The target was a TfoX C-terminal domain-containing protein from Gammaproteobacteria.

Target sequence: MNMRIRELQGLGKKSEEILNRAGISSVEEFMASDPFELYLTLKQSVPGVGLNFLYAMLGAQEHMHWQQIARERKTAILMRLDEMGIAP

Starting minibinder sequence: SFEDDSPELAERIDEIAERIEERLEALGYIVFTDMYENAPDGTPLARARSRAVYLIQEVFPELPPEDVERMPFSELIRALEEAEAELIRRAQ

A model of the two together, with the target as the first chain:
Amino acid sequence: MNMRIRELQGLGKKSEEILNRAGISSVEEFMASDPFELYLTLKQSVPGVGLNFLYAMLGAQEHMHWQQIARERKTAILMRLDEMGIAP
Amino acid sequence: SFEDDSPELAERIDEIAERIEERLEALGYIVFTDMYENAPDGTPLARARSRAVYLIQEVFPELPPEDVERMPFSELIRALEEAEAELIRRAQ
Repeated sequence: MNMRIRELQGLGKKSEEILNRAGISSVEEFMASDPFELYLTLKQSVPGVGLNFLYAMLGAQEHMHWQQIARERKTAILMRLDEMGIAP
Repeated sequence: SFEDDSPELAERIDEIAERIEERLEALGYIVFTDMYENAPDGTPLARARSRAVYLIQEVFPELPPEDVERMPFSELIRALEEAEAELIRRAQ
């Protein structure tokens, strides 16, 4: 597979760079990851990431636009983050 | 509807958005511009709307996404101006 993380829907060069810093270096690793666990890791080490990026990671895995994820899943996402003790 | 291609409206939105992006970065936020710049099928106005929605939701994550997405352009511009004002307050 020659696809780069930056080629996934809603992701790009900056997204790839940020994911690389979290230890995710391939599409296969990204697709196998849990975006909620990645978000937890990123909030600790790259505090400038926000909820929009969580939407983007979920959208990339499910082939959906980040705005669709936000519109359809924000309440469930916020409940999951609260259960994990993560401020949005 | 203001969904029609309007270069003047897109330019106005883009001018405010650029200032907001600069302020976010100055405050330590990461702006993922690829989430709104890499839509190959979008008109300039559609891209400007996506950019505005991204920024408003970044600054005011408590707003319901469907409400922001449905704003007529006059309200969208006002929300962008409110986001800019909020970032000025956060910098103080």

Every structure and binding effect described here is a computational prediction, not a measurement.

The first candidate, F32Y+D34R+E58P, sent predicted affinity far down, leaving the starting design as the incumbent. Binder F32 had nestled among target K14, S15, I18, V49 and F53, while binder D34 and E58 had hydrogen-bonded to the target's K13 backbone and to its N52, respectively. The candidate could not be placed reliably. A buried hydroxyl, a reversed charge and a proline within a helix were all plausible causes.

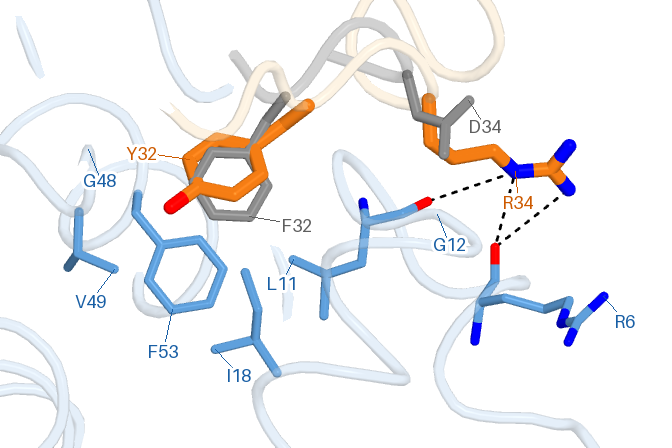
F32Y and D34R near target G12, I18 and F53, with old side chains gray, new ones orange and target residues blue. Dashes in these pictures mark polar contacts in a single prediction; the discussion ignores those that don't recur across predictions.

Carrying F32W+E62I+E69F, the binder was predicted to be far weaker than the incumbent. The edits enlarged the ring at 32, replaced a loop glutamate that grazed target K74, and removed the charge that paired with target R71. No dependable pose emerged to show which mattered.

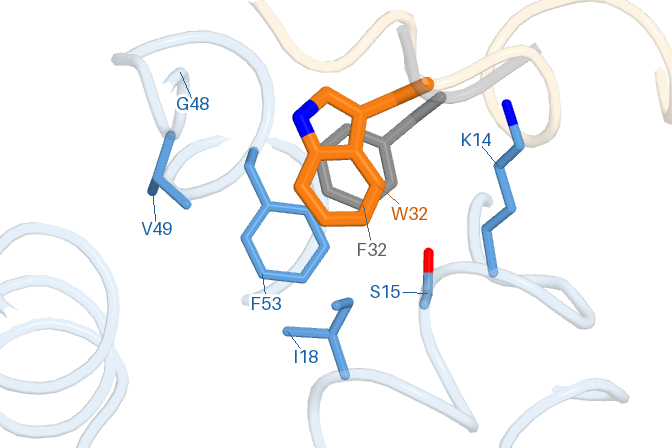
F32W beside target K14, I18, V49 and F53.

With Y29V+Y54G+E62Y, modelled binding was severely impaired relative to the incumbent. Binder Y29 and E62 had been marginal loop contacts, but Y54, in helix 3, had rested against target N52 and W66. Glycine removes that ring and tends to loosen helices, making it the natural suspect, although the candidate's pose was too uncertain to check.

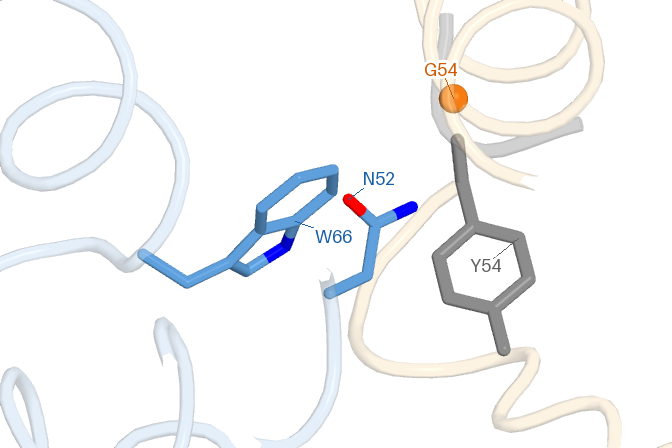
Y54G beside target N52 and W66.

The Q57L variant was predicted to bind more strongly and became the incumbent. This helix 3 position lay against target W66 both before and after. The gain probably came from a better chemical match, since leucine offers the indole ring a nonpolar surface and has no amide to strip of water.

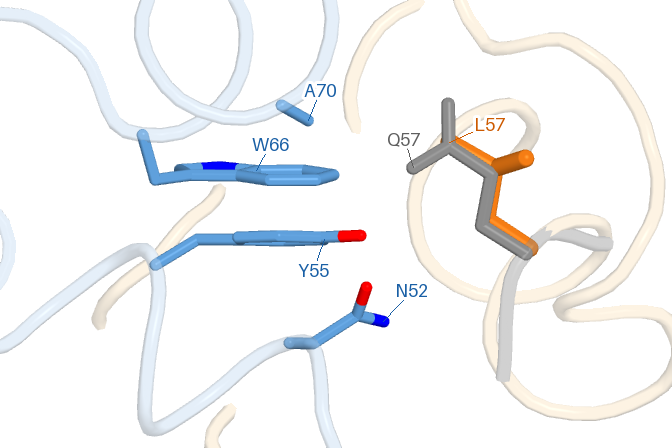
Q57L with target N52, Y55, W66 and A70.

For F60D, the computed verdict was destabilizing for binding. Neither side chain at this loop position held a lasting contact with the target, and binder V31 even gained a backbone hydrogen bond to target K14. The contacts did not explain the loss; perhaps the phenylalanine supported the binder's own fold.

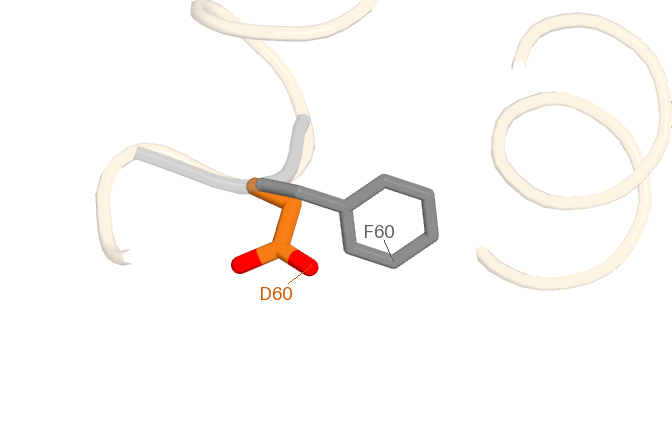
F60D, with no target residue near enough to draw.

Next, F32L lowered predicted binding. From its loop, leucine still reached target K14 and F53 but no longer S15 or I18. Nearby, binder I30 lost packing against target K14 and G48, and new contacts, including a salt bridge from binder E25 to target K14, did not compensate. Leucine apparently fitted this site less fully than the flat phenyl ring.

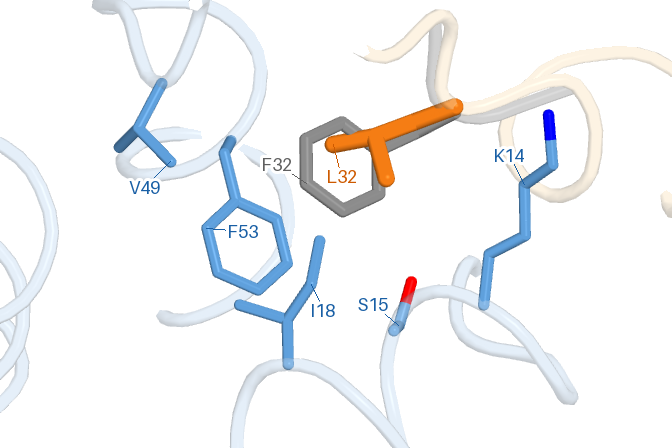
F32L among target K14, S15, I18 and F53.

The L63Q+E69N candidate came back with predicted affinity sharply down. Binder residue 63 kept its hydrogen bond to target K74, which used the binder's backbone. In helix 4, binder E69 had formed a salt bridge with target R71 and a hydrogen bond with Q67, and asparagine scarcely reached either. That was the visible loss, but making the loop leucine polar could also have been costly.

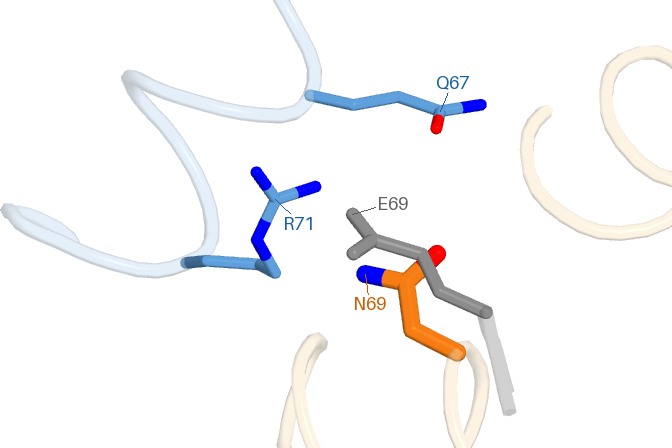
E69N opposite target Q67 and R71.

Carrying M35R+N38Q, the binder was expected to be much weaker than the incumbent. Binder M35, in helix 2, had lain against target N52, A56 and W66. Arginine traded the N52 contact for target F53 and added hydrogen bonds to target S15 and the G10 backbone, while binder residue 38 stayed clear. Burying a charge among largely nonpolar neighbors may have cost more than the new bonds returned.

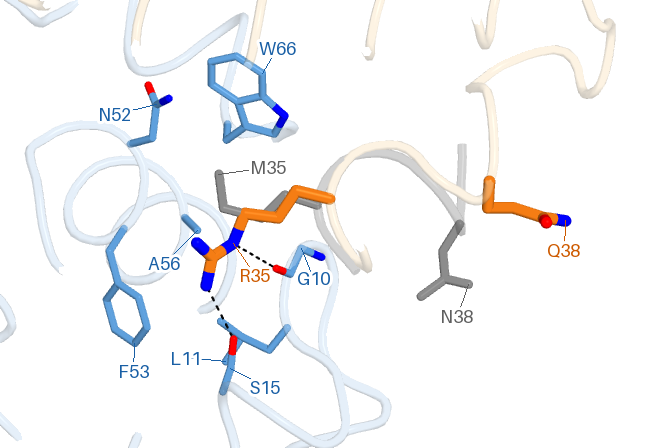
M35R and N38Q with target G10, S15, N52, F53, A56 and W66.

With E69W, predicted binding was impaired relative to the incumbent. Tryptophan leaned on target R71 but gave up the salt bridge to it and the hydrogen bond to target Q67. A bulky ring seemed a poor match for this polar patch, even with a new contact between binder P40 and target H65.

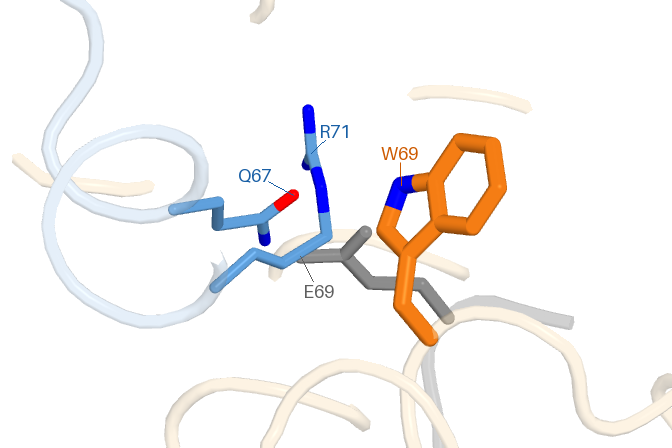
E69W beside target Q67 and R71.

The G28Y+L57K variant was computed to bind far less strongly. It put a large ring on a loop glycine that had skimmed target G48, and a charge where leucine had met target W66. Either could have disrupted the fit, and there was no trustworthy pose to distinguish them.

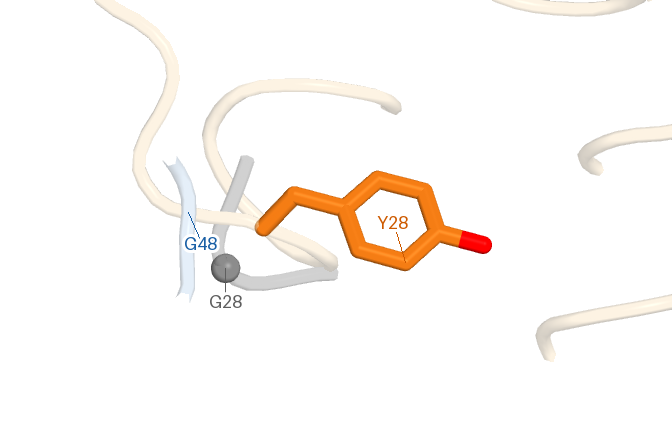
G28Y near target G48, with the variant laid onto the incumbent's pose.

The prediction for S50L+Y54L+E69N was strongly destabilizing for binding. Binder S50 had only brushed target Q67, whereas the other edits removed the ring lying against target N52 and W66 and the charge facing target R71. The complex could not be modelled with confidence, so the blame could not be divided.

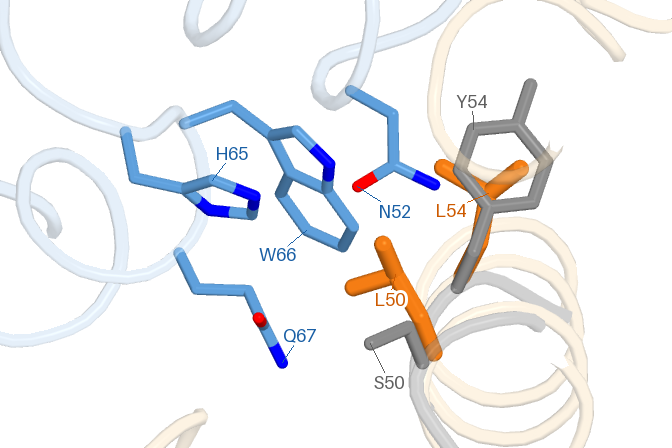
Y54L and S50L near target N52, H65, W66 and Q67.

In the next candidate, Y29F+Y54H+L63M greatly lowered modelled binding. Binder H54 retained contact with target N52 and W66, M63 kept its backbone bond to target K74, and F29 settled against target P47 and G48. Binder I30 switched its backbone hydrogen bond from target G48 to P47, and D34 lost its bond to target K13. Histidine's smaller, more polar ring may have been a poor substitute despite touching the same partners.

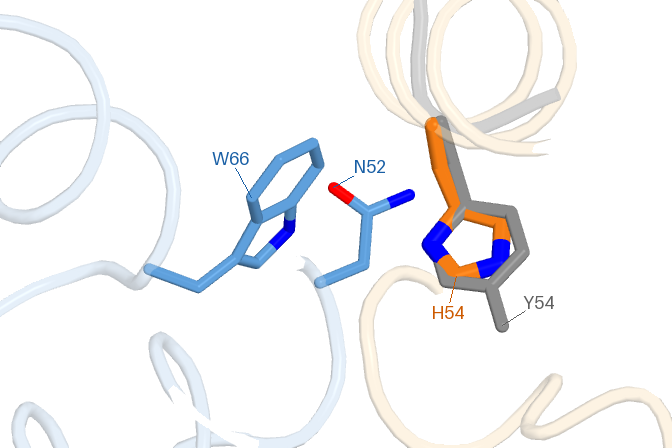
Y54H against target N52 and W66.

For V53I+Y54W+P61D, predicted affinity was far down. Binder residue 53 still grazed target W66 and Q67, 54 still met target N52 and W66, and 61 kept its backbone bond to target K74. However, binder M35 lost contact with target N52, and I30 again shifted to target P47. Crowding by tryptophan or the loss of proline's rigidity could have been responsible.

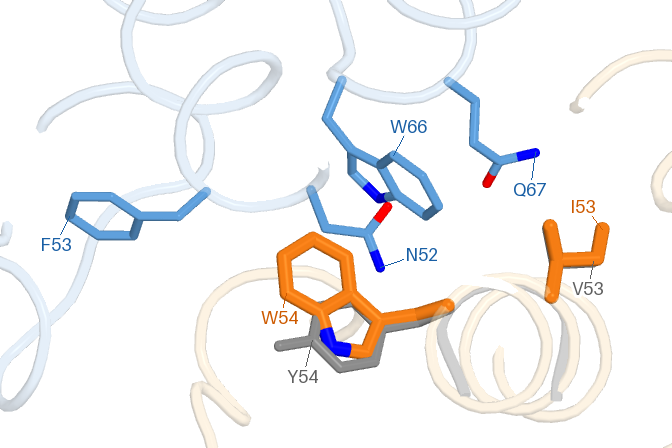
Y54W and V53I with target N52, F53, W66 and Q67.

Carrying E58A, the binder was predicted to be weaker than the incumbent. Alanine could not make the hydrogen bond that glutamate had extended from helix 3 to target N52. Farther away, binder I30 shifted to target P47 and binder P65 lost its packing on target R71, suggesting that the glutamate helped seat the whole binder.

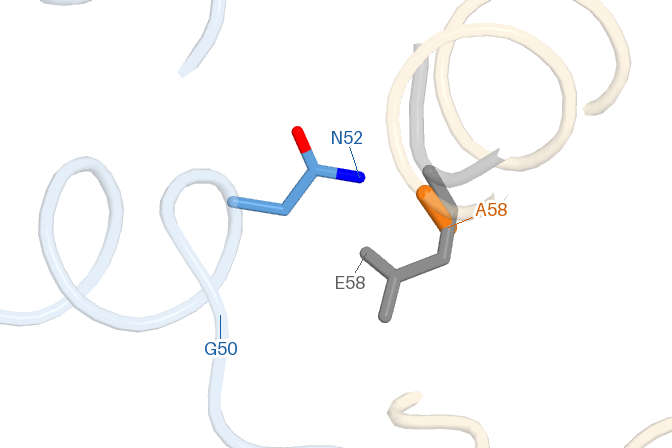
E58A near target G50 and N52.

With N38Q+A39E, computed binding improved on the incumbent, and both edits were carried forward. Neither loop position had made a steady contact before. Now binder Q38 grazed target L11, and E39 hydrogen-bonded to target H65. A carboxylate is a good acceptor for histidine's ring NH, making that bond the likelier source of the gain, though neither edit was tested alone.

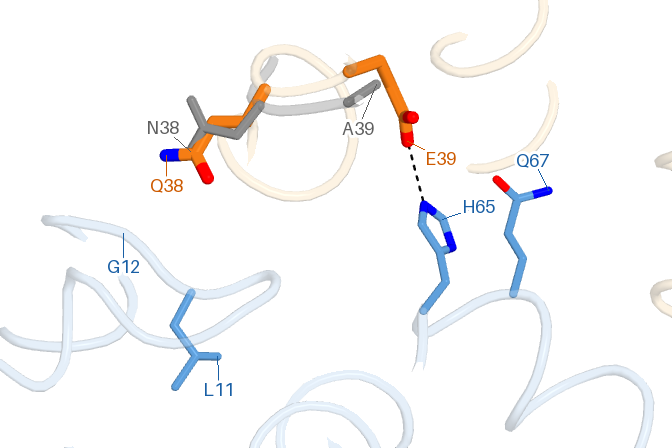
A39E and N38Q near target L11, G12, H65 and Q67.

The E39D+E58D+E62P variant was expected to bind less strongly than the new incumbent. All three positions lost hydrogen bonds: 39 to target H65, 58 to target N52, and 62, through its backbone, to target K74. Aspartate keeps glutamate's charge but is one carbon shorter, so the first two contacts appeared to depend on reach.

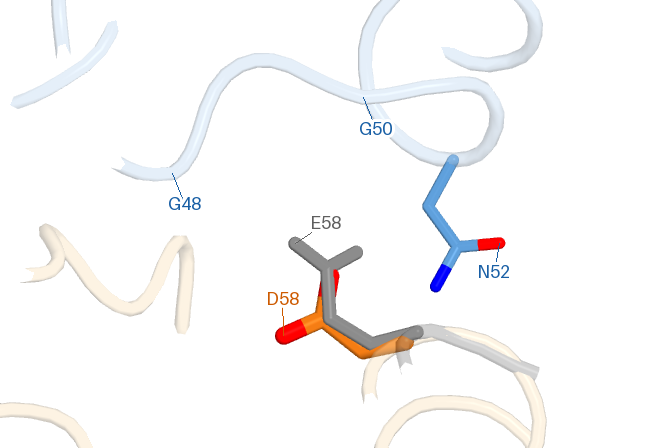
E58D near target G48, G50 and N52.

The computed verdict on E39I+E58S+E66D was heavily destabilizing for binding. Isoleucine forfeited the bond to target H65, although serine still hydrogen-bonded to target N52 and aspartate still touched target R71. Binder I30 and P65 changed contacts as they had with E58A. Keeping a bond to target N52 was evidently not enough to rescue this combination.

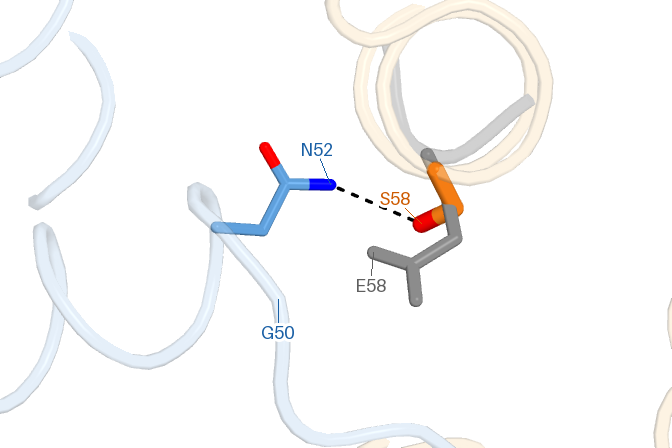
E58S beside target G50 and N52.

Then I30V+E69S+P72S raised predicted binding and became the incumbent. The smaller loop valine kept target K14, exchanged I18 and G48 for V46, and made its backbone bond to target P47. Binder Y29 settled onto target P47 and G48, and F32 gained target V49. Binder S69 gave up the salt bridge to target R71, E62 lost its bond to target K74, and S72 stayed out of contact. The salt bridge was thus dispensable here. The shift to target P47 had also appeared in weaker candidates, so it could not explain the gain alone; valine may have suited that arrangement better.

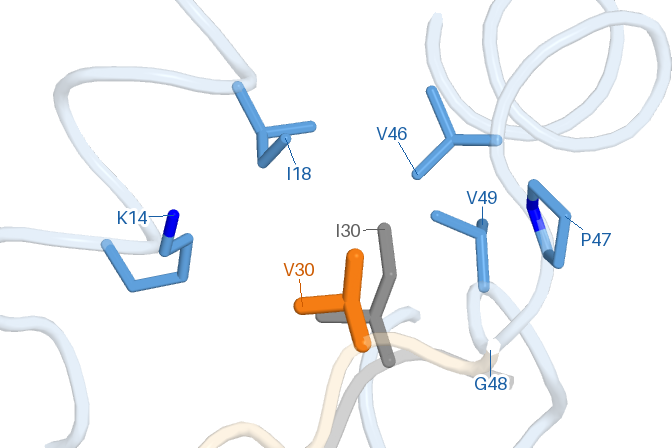
I30V among target K14, I18, V46, P47 and G48.

With E58K, predicted affinity went steeply down. Lysine abandoned the hydrogen bond to target N52 and bonded to the backbone of target G48 instead. Its side chain can only donate hydrogen bonds, and this site seemed to prefer a negatively charged acceptor.

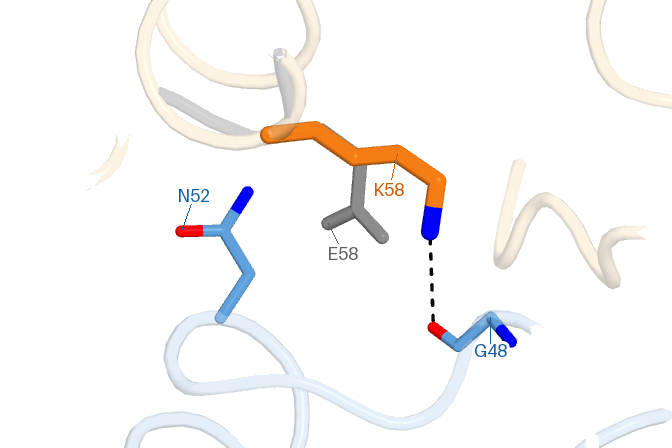
E58K with target G48 and N52.

The best design overall carried I30V+N38Q+A39E+Q57L+E69S+P72S. It had a confidently modelled interface and was predicted to bind far better than the start.

Final sequence: SFEDDSPELAERIDEIAERIEERLEALGYVVFTDMYEQEPDGTPLARARSRAVYLILEVFPELPPEDVSRMSFSELIRALEEAEAELIRRAQ

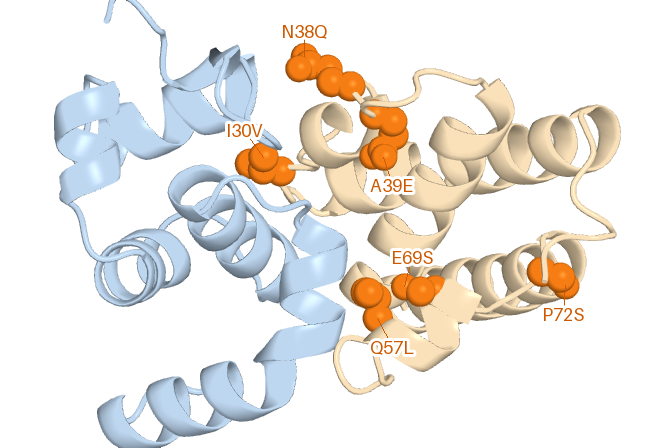
The final complex, with the target pale blue, the binder pale orange and side chains that differ from the start as orange spheres.

For this target, the predictions favored a binder that covered two largely nonpolar patches. At the first, binder F32 fitted among target K14, S15, I18, V49 and F53, supported by binder Y29 and a compact V30 along the target's V46 to G48 loop. At the second, around target W66, the preferred binder residues were a flexible, uncharged M35, an aromatic Y54 and an aliphatic L57.

Around these patches, the predictions favored polar groups with enough reach: binder E58 for target N52 and probably E39 for target H65. The best design also kept D34 bonded to the target's K13 backbone, the backbone of P61 and L63 bonded to target K74, and P65 and E66 against target R71. Binder position 69 accepted a small serine in combination with other edits.

The clearest things to avoid, each predicted to weaken binding on its own, were leucine at binder position 32, alanine or especially lysine at 58, aspartate at 60 and tryptophan at 69. Larger rings at 32, positive charges at 35 or 57, and every replacement tried for Y54 also fared badly, but only alongside other edits, so those warnings are less certain.